A binder to this site on a family IA HAD hydrolase faces two kinds of chemistry at once. Aromatic and other nonpolar side chains lie among acidic and basic ones, spread over helices and loops, so covering the nonpolar surface also means accommodating the charges beside it.

Target sequence: MEGIQVIGFDADDTLWVNETYFLETEQKLRLLLAPYVDGETVSTELFRTESRNMPLYGYGVKAYILSVLETAIRITGGKVPANVLEQILALGKEQLTKPVELLDGVEETLNALVGRYRLIVVTKGDLLDQEQKLRRSGIEHLFHHVEIMSDKTDREYRLLLKHLDIRPEEFLMIGNSVRSDILPPLELGSYAVHIPYHTTWEHEKVDEPVVNPRFFTVDSLWDIISLLP

The starting design is an 89-residue minibinder with both helices and strands.

Starting sequence: MSALARAARALLSLSASEFLRGEIFRSEVPPSESSGVDEGEVLTFDVSDDASIKVRLEDGELYVRISSLPDLVDAAYRVLDRIAEEGER

The two are predicted to dock like this:
């Protein structure tokens, strides 16, 4: 890969472990609300509420918890006890304060790249949550800044490139999500490196392989060093 | 429904890590791919006793979530294939 000036990194499941809380929280909600409504009603109405709120709240723990609270109040007809609502809030706060566990090779790779490239974080997550995770991670000083996107589409990446004042071919995006981190940058003419978070599963289940001369797949972040001059 | 099921399947095959976290996937849907689904309605497709795929279309946006354990991703693909096949009949 020649002429790269800026390298963008996805955060969750690329730089650090992101423990899944959505399924656990829904299961706990179903148990907490069992005296009032059946669990399938909880699941259906939470999905309806959360998806309806997406244009207003976006992604993230706070957005999710607000939708969980709204759902609990609505489907119980306002009979949900305050202590149940407090437990829901506590789940959200617990998630927002979890320690950050870097994935293998992350710190070493970033130290090898800093000073050679401008390193940025590119994420859909809530700004404060992502900044706090980055601060707690110990690698904040290696990044120039954080770019928050409301979604990761062609449009947001195009705006990012304009903001950075670089050509598409001068940008490399690295992430675990083919949909969010790989296809949109490739469509614009940028480079993309895929690092599967669940390597075995993703290698076995790719039905439509990505074919692009600017696309690469590696098993760990450290392996990108061999792709750069 | 078959076009919508194919669109949902494409989203799921491209977003494994978010998928396993239970995150809602959101994507714009061409009008040709939205036929047969009522706006705002949640459609639920059972994968097993413990897992389902939920789909909702509104204002040209497709929302998809799998409420499943990680090991049920293969079962989710099979359900979507069945829906696509039935919609083509």
């Amino acid at each position: 890969m020649e002429g790269i000036q800026v390298i963008g990194f996805d955060a969750d499941d690329t730089l650090w472990v992101n423990e899944t809380y959505f399924l656990e929280t829904e299961q706990k909600l179903r148990l907490l609300l069992a005296p009032y409504v059946d669990g399938e009603t909880v699941s259906t109405e939470l999905f309806r509420t959360e998806s309806r709120n997406m244009p207003l709240y976006g992604y993230g723990v706070k957005a999710y918890i607000l939708s969980v609270l709204e759902t609990a109040i609505r489907i119980t007809g306002g009979k949900v006890p305050a202590n149940v609502l407090e437990q829901i809030l506590a789940l959200g706060k617990e998630q927002l304060t979890k320690p950050v566990e870097l994935l293998d090779g992350v710190e070493e790779t970033l130290n090898a790249l800093v000073g050679r490239y401008r390193l940025i974080v590119v994420t859909k997550g809530d700004l404060l949550d992502q900044e706090q995770k980055l601060r707690r991670s110990g690698i904040e000083h290696l990044f120039h800044h954080v770019e928050i996107m409301s979604d990761k589409t062609d449009r947001e990446y195009r705006l990012l490139l304009k903001h950075l004042d670089i050509r598409p071919e001068e940008f490399l995006m690295i992430g675990n999500s083919v949909r969010s981190d790989i296809l949109p940058p490739l469509e614009l003419g940028s480079y993309a490196v895929h690092i599967p978070y669940h390597t075995t599963w993703e290698h076995e289940k790719v039905d439509e392989p990505v074919v692009n001369p600017r696309f690469f797949t590696v098993d760990s972040l450290w392996d990108i060093i061999s792709l750069l001059p | 429904m078959s076009a919508l099921a194919r669109a949902a399947r494409a989203l799921l095959s491209l977003s494994a890590s978010e998928f396993l976290r239970g995150e809602i996937f959101r994507s714009e849907v061409p009008p040709s791919e939205s036929s047969g689904v009522d706006e705002g309605e949640v459609l639920t497709f059972d994968v097993s006793d413990d897992a389902s795929i939920k789909v909702r279309l509104e204002d040209g946006e497709l929302y998809v979530r799998i409420s499943s354990l990680p090991d049920l991703v293969d079962a989710a693909y099979r359900v979507l294939d069945r829906i696509a096949e039935e919609g083509e009949r």

All structures and binding outcomes described here are computed, and none has been measured. Each variant is made from the working design, the best binder up to that point, and is compared with it.

## Variant 1: position 54

K54→Y, in strand 3, is expected to reduce affinity greatly. The lysine forms a salt bridge with target E40 and lies against target S43, T44 and F47. With tyrosine, no reliable binding arrangement emerges, probably because a bulky, neutral ring cannot replace a flexible chain that ends in a positive charge.

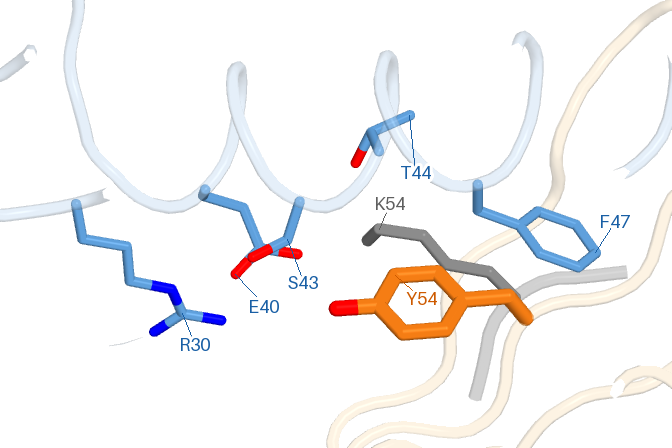
K54→Y, with the old side chain in gray, the new one in orange, and target R30, E40, S43, T44 and F47 in blue. Only one of the repeated predictions is pictured each time, with dashes for its possible hydrogen bonds; the text goes by what most predictions agree on, which may be fewer bonds.

## Variant 2: position 21

A large loss of affinity is predicted for R21→E in helix 2. The arginine pairs with target D13 and rests against target N18, whereas the variant cannot be placed on the target with any certainty. Reversing the charge plausibly turns attraction to the aspartate into repulsion.

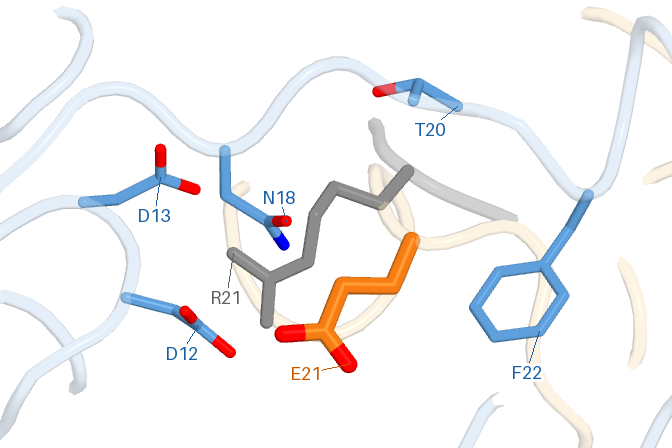
R21→E, overlaid on the earlier pose, near target D12, D13 and N18.

## Variant 3: positions 11 and 18

L11→R/E18→D is expected to reduce affinity sharply. In helix 1, L11 contacts target R179; in helix 2, E18 forms a salt bridge with target K124 and hydrogen bonds with target S177 and S180. The variant has no dependable pose. Either repulsion between arginines or the shorter reach of aspartate could be responsible.

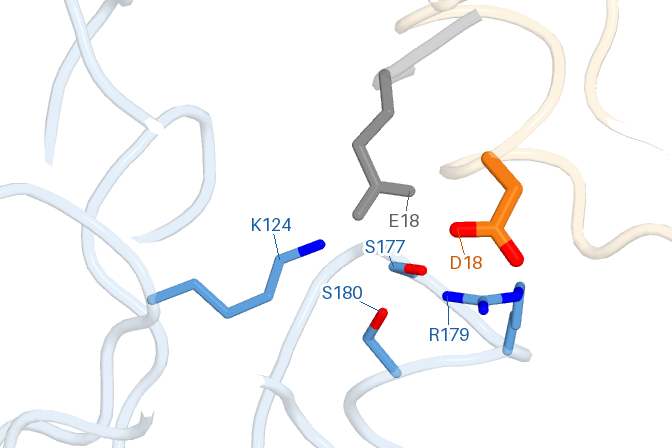
E18→D, overlaid on the earlier pose, with target K124, S177, R179 and S180.

## Variant 4: position 81

D81→R, in helix 3, is expected to enhance affinity and is carried forward. Neither side chain holds a consistent contact with the target, but the pose shifts. Binder S13 gains contact with target R179, including a hydrogen bond between their backbones, and the backbone of binder A16 bonds to target E204. Binder R21 loses its salt bridge to target D13 in this model. The benefit may be indirect, since no contact at position 81 explains it.

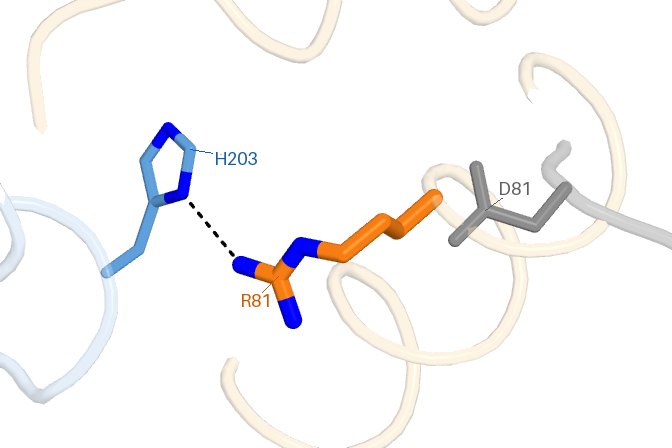
D81→R near target H203, with the old binder overlaid on the new pose.

## Variant 5: positions 12 and 23

Predicted affinity falls steeply with L12→F/E23→L. The backbone of L12, in helix 1, hydrogen-bonds to target H203, while loop residue E23 lies against target Y59 and pairs with target K124. The modelled variant finds no clear way to bind. Loss of the salt bridge is a reasonable explanation, although the larger residue at position 12 may also contribute.

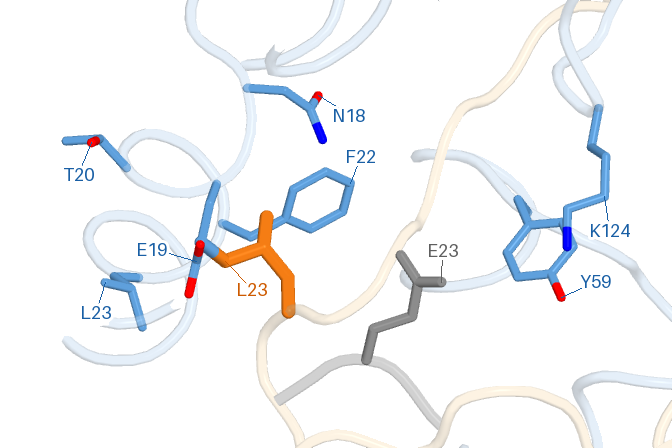
E23→L among target residues including F22, Y59 and K124.

## Variant 6: positions 16 and 20

Together, the helix 2 substitutions A16→E/L20→Y are expected to reduce affinity greatly. A16 sits against target H198, W201 and E204, and L20 against target E19 and W201. The variant's placement is too uncertain to assign new contacts. Both replacements add bulk near the tryptophan, and one adds an acid near target E204, so crowding or repulsion may be involved.

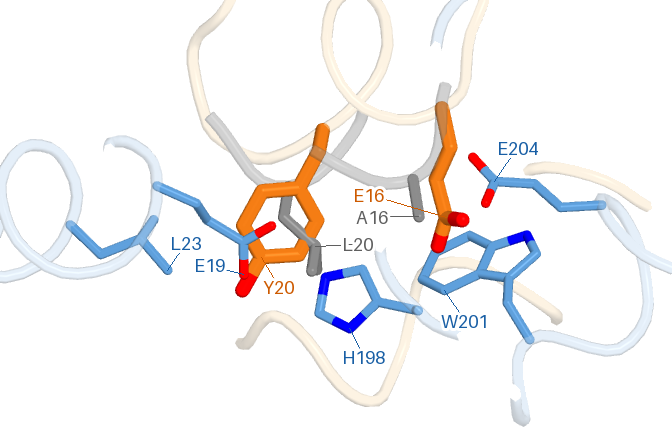
A16→E/L20→Y, overlaid on the earlier pose, with target E19, H198, W201 and E204.

## Variant 7: position 55

V55→A, in strand 3, gives a much lower computed affinity. The valine only grazes target F47, yet shortening it leaves no reliable pose. So marginal a contact hardly explains the result; valine may instead support the strand, a conformation it favors more than alanine does.

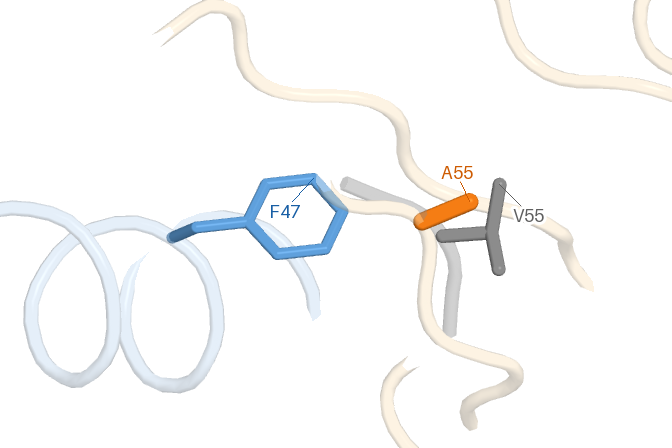
V55→A, overlaid on the earlier pose, beside target F47.

## Variant 8: position 68

The loop substitution S68→V is expected to enhance affinity greatly, and it joins D81→R in the working design. Serine has no persistent partner on the target, while valine just reaches target L23. Elsewhere, binder K54 loses a hydrogen bond to target T44. A nonpolar side chain suits a neighboring leucine, but the light contact seems too small to account for the whole gain.

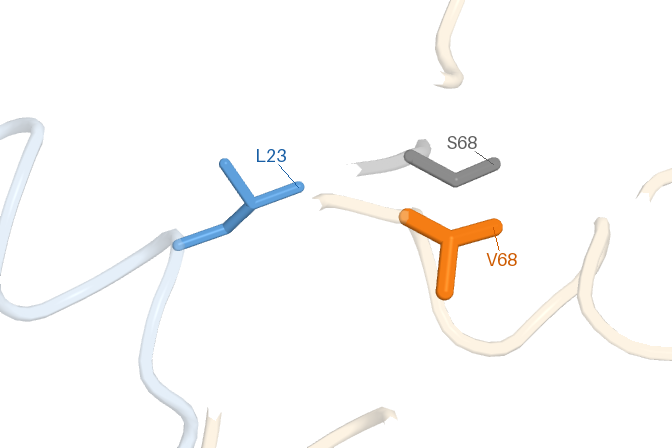
S68→V beside target L23.

## Variant 9: position 16

With A16→P, a large reduction in affinity is expected. Proline keeps contact with target W201 and E204 and adds target Y197, but the backbone hydrogen bond to target E204 disappears. Among other rearrangements, binder I24 loses its backbone bond to target Y59. Proline lacks an amide hydrogen and restricts the backbone, which may outweigh the extra contact.

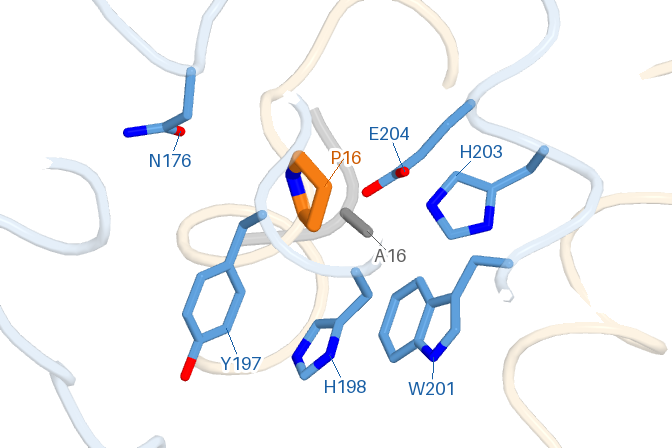
A16→P with target Y197, W201 and E204.

## Variant 10: position 21

R21→L is expected to reduce affinity substantially. In the current working design the arginine again forms a salt bridge with target D13, which leucine merely brushes. Binder S15 also loses its contacts with target N176 and S177. Taken with the glutamate variant, this suggests that the position needs a long, positively charged side chain.

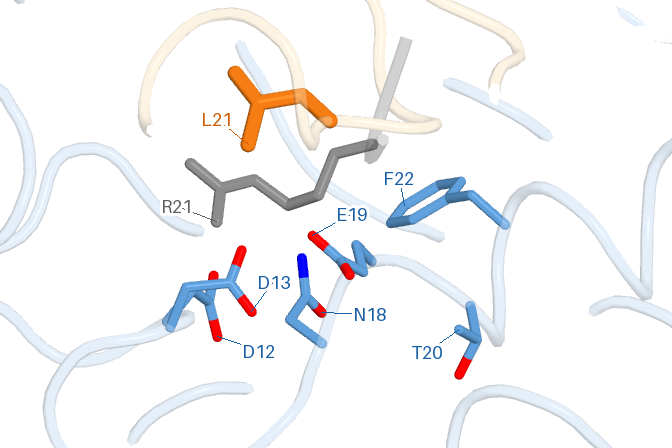
R21→L near target D12, D13 and N18.

## Variant 11: positions 16 and 18

Much weaker binding is predicted for A16→R/E18→D. Arginine contacts target H198 and W201 but gives up alanine's interactions with target E204. Aspartate only skims target S177, to which glutamate hydrogen-bonds, and the salt bridge from binder E23 to target K124 is also lost. Both variants containing E18→D fare poorly, consistent with a need for reach, but neither isolates that substitution.

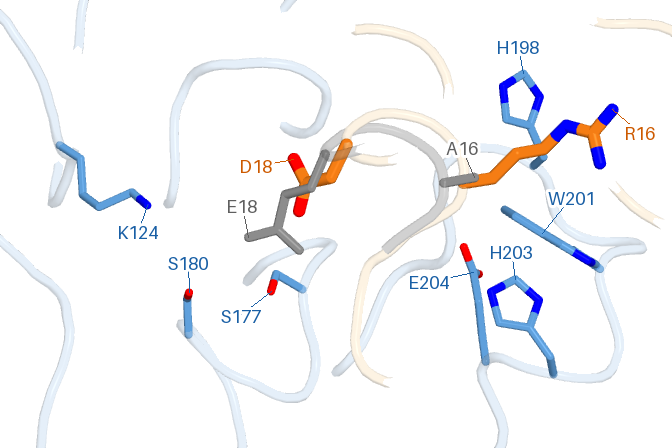
A16→R/E18→D with target K124, S177, H198, W201 and E204.

## Variant 12: position 68

V68→L is expected to reduce affinity by a wide margin. Both side chains make only glancing contact with target L23, so the local contacts do not explain the difference. A salt bridge between binder R81 and target D207, present in the working design, disappears. The compact, β-branched valine may shape this loop in a way that neither serine nor leucine does.

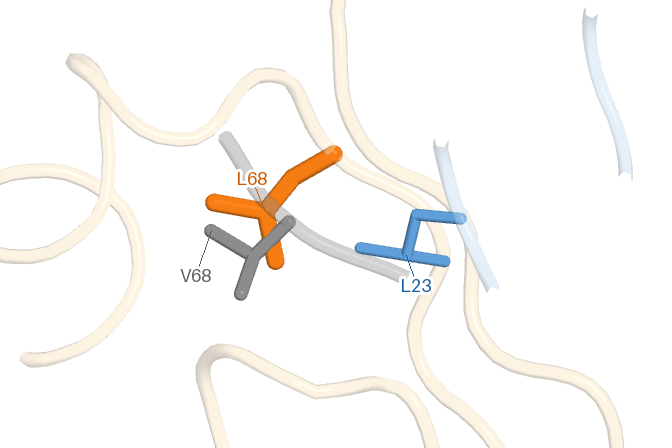
V68→L beside target L23.

## Variant 13: position 17

In helix 2, S17→L brings a large drop in predicted affinity. The serine lies against target D13 and hydrogen-bonds to it, while the leucine variant has no well-defined pose. A larger side chain with no hydroxyl probably fits badly so close to a carboxylate.

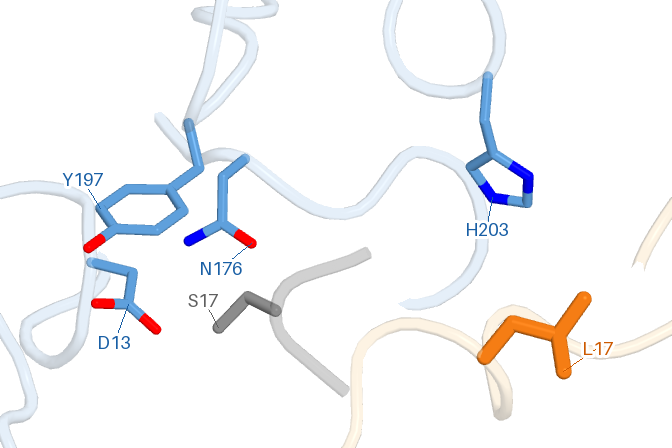
S17→L, overlaid on the earlier pose, with target D13, N176 and Y197.

## Variant 14: position 23

E23→F is expected to reduce affinity greatly. Glutamate contacts target Y59 and forms a salt bridge with target K124, whereas phenylalanine makes no lasting contact at all. Binder R56 also comes close to the like-charged target R48. This single substitution supports the inference that the acid matters here, even with a target aromatic ring nearby.

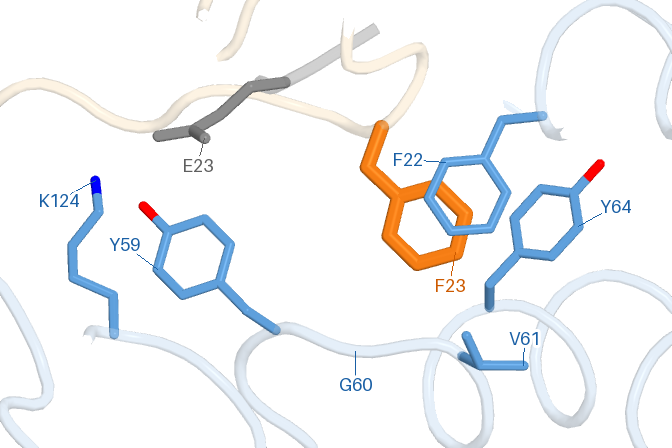
E23→F with target F22, Y59 and K124.

## Variant 15: position 41

The loop substitution E41→R is expected to reduce affinity. Old and new side chains both lie at the edge of contact with target R48, and no other interaction changes. The contacts therefore offer little explanation, although longer-range repulsion between the two arginines is plausible.

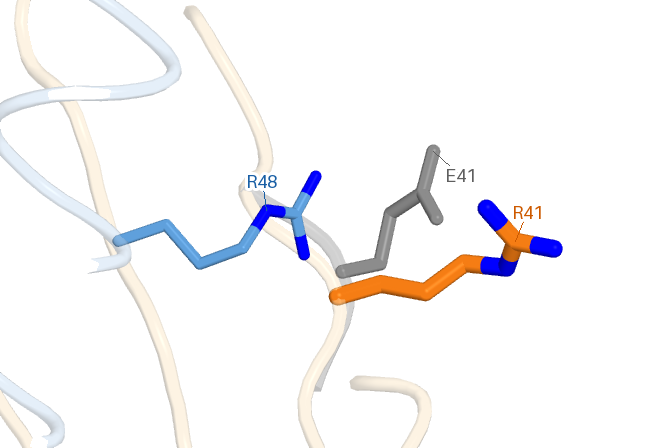
E41→R beside target R48.

## Variant 16: positions 27 and 77

S27→F/Y77→R is expected to enhance affinity, and both substitutions enter the working design. In strand 1, phenylalanine lies against target R179, where serine had no regular partner. In helix 3, arginine contacts target K205 in place of tyrosine's contacts with target H203 and D207. Binder S17, E18 and R21 gain packing against the target, while binder S13 and S15 lose contacts. An aromatic ring beside an arginine is often favorable, but neither substitution can be credited alone.

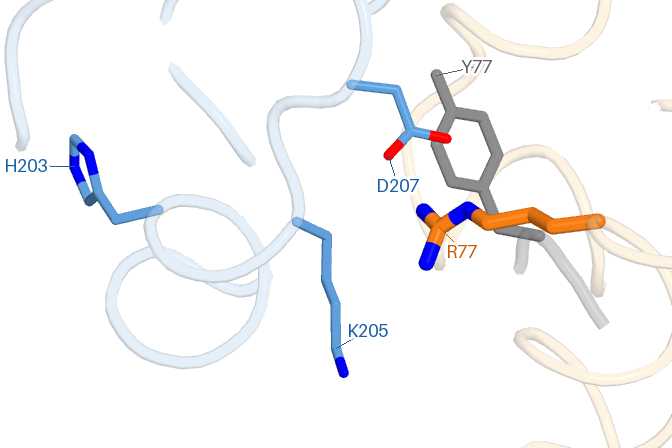
Y77→R with target H203, K205 and D207.

## Variant 17: position 70

Modelled affinity is far lower with P70→S. This loop proline nestles against target Y21 and W201, and without it the binder has no convincing placement. Serine probably loses both the nonpolar surface that suits those aromatic rings and the rigidity that holds the loop against them.

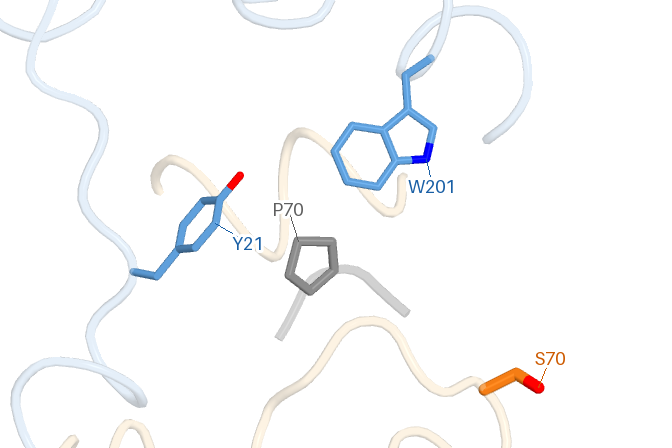
P70→S, overlaid on the earlier pose, with target Y21 and W201.

## Variant 18: positions 23 and 26

E23→H/R26→M is expected to reduce affinity sharply. Histidine keeps contact with target Y59 but not the salt bridge to target K124. In strand 1, R26 lies against target M54 and makes a backbone hydrogen bond to target R179; methionine retains neither interaction. New hydrogen bonds from binder S17 and R21 apparently do not compensate, and the effects of the two substitutions cannot be separated.

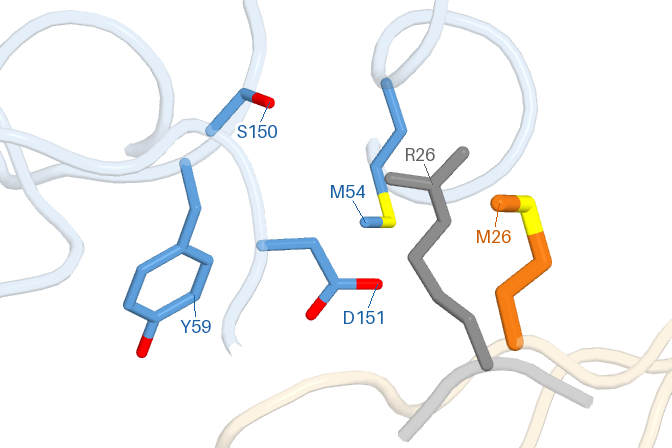
R26→M with target M54, Y59, S150 and D151.

## The final design

The best design is variant 16, which carries S27→F/S68→V/Y77→R/D81→R. It is expected to have much higher affinity than the starting design, and its interface is predicted with confidence.

Final sequence: MSALARAARALLSLSASEFLRGEIFRFEVPPSESSGVDEGEVLTFDVSDDASIKVRLEDGELYVRISVLPDLVDAARRVLRRIAEEGER

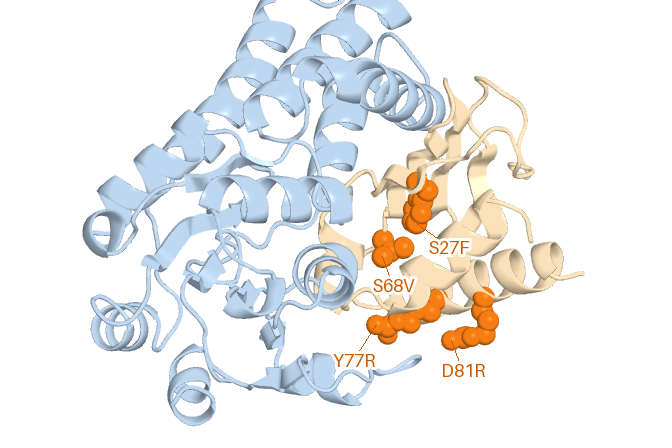
The whole final complex, with the target in pale blue, the binder in pale orange, and side chains that differ from the start as orange spheres.

## What the target favors

The predictions favor a binder that covers the target's nonpolar patches and pairs with the charges around them. Binder I24, V42, K54, Y63 and R65 gather around target F47, while binder A16, L20 and P70 cover target W201. Alanine at 16 and proline at 70 are preferred to the alternatives tried.

Among the polar positions, the predictions favor long basic side chains at 21 and 54, facing target D13 and E40, an acid at 23 for target K124, and a small polar residue at 17. Glutamate at 18 and arginine at 26 also appear preferable, though only paired substitutions test them. In the final model, binder D74 and R81 add salt bridges to target K205 and D207. Valine is favored at 55 and 68 despite little direct contact, and binder F27 and R77 are favored as a pair.

The changes to avoid, according to the predictions, are removing or reversing the charges at 21, 23 and 54, adding bulk at 16 or 17, placing arginine at 41, and replacing the valines and proline that may hold the binder in shape.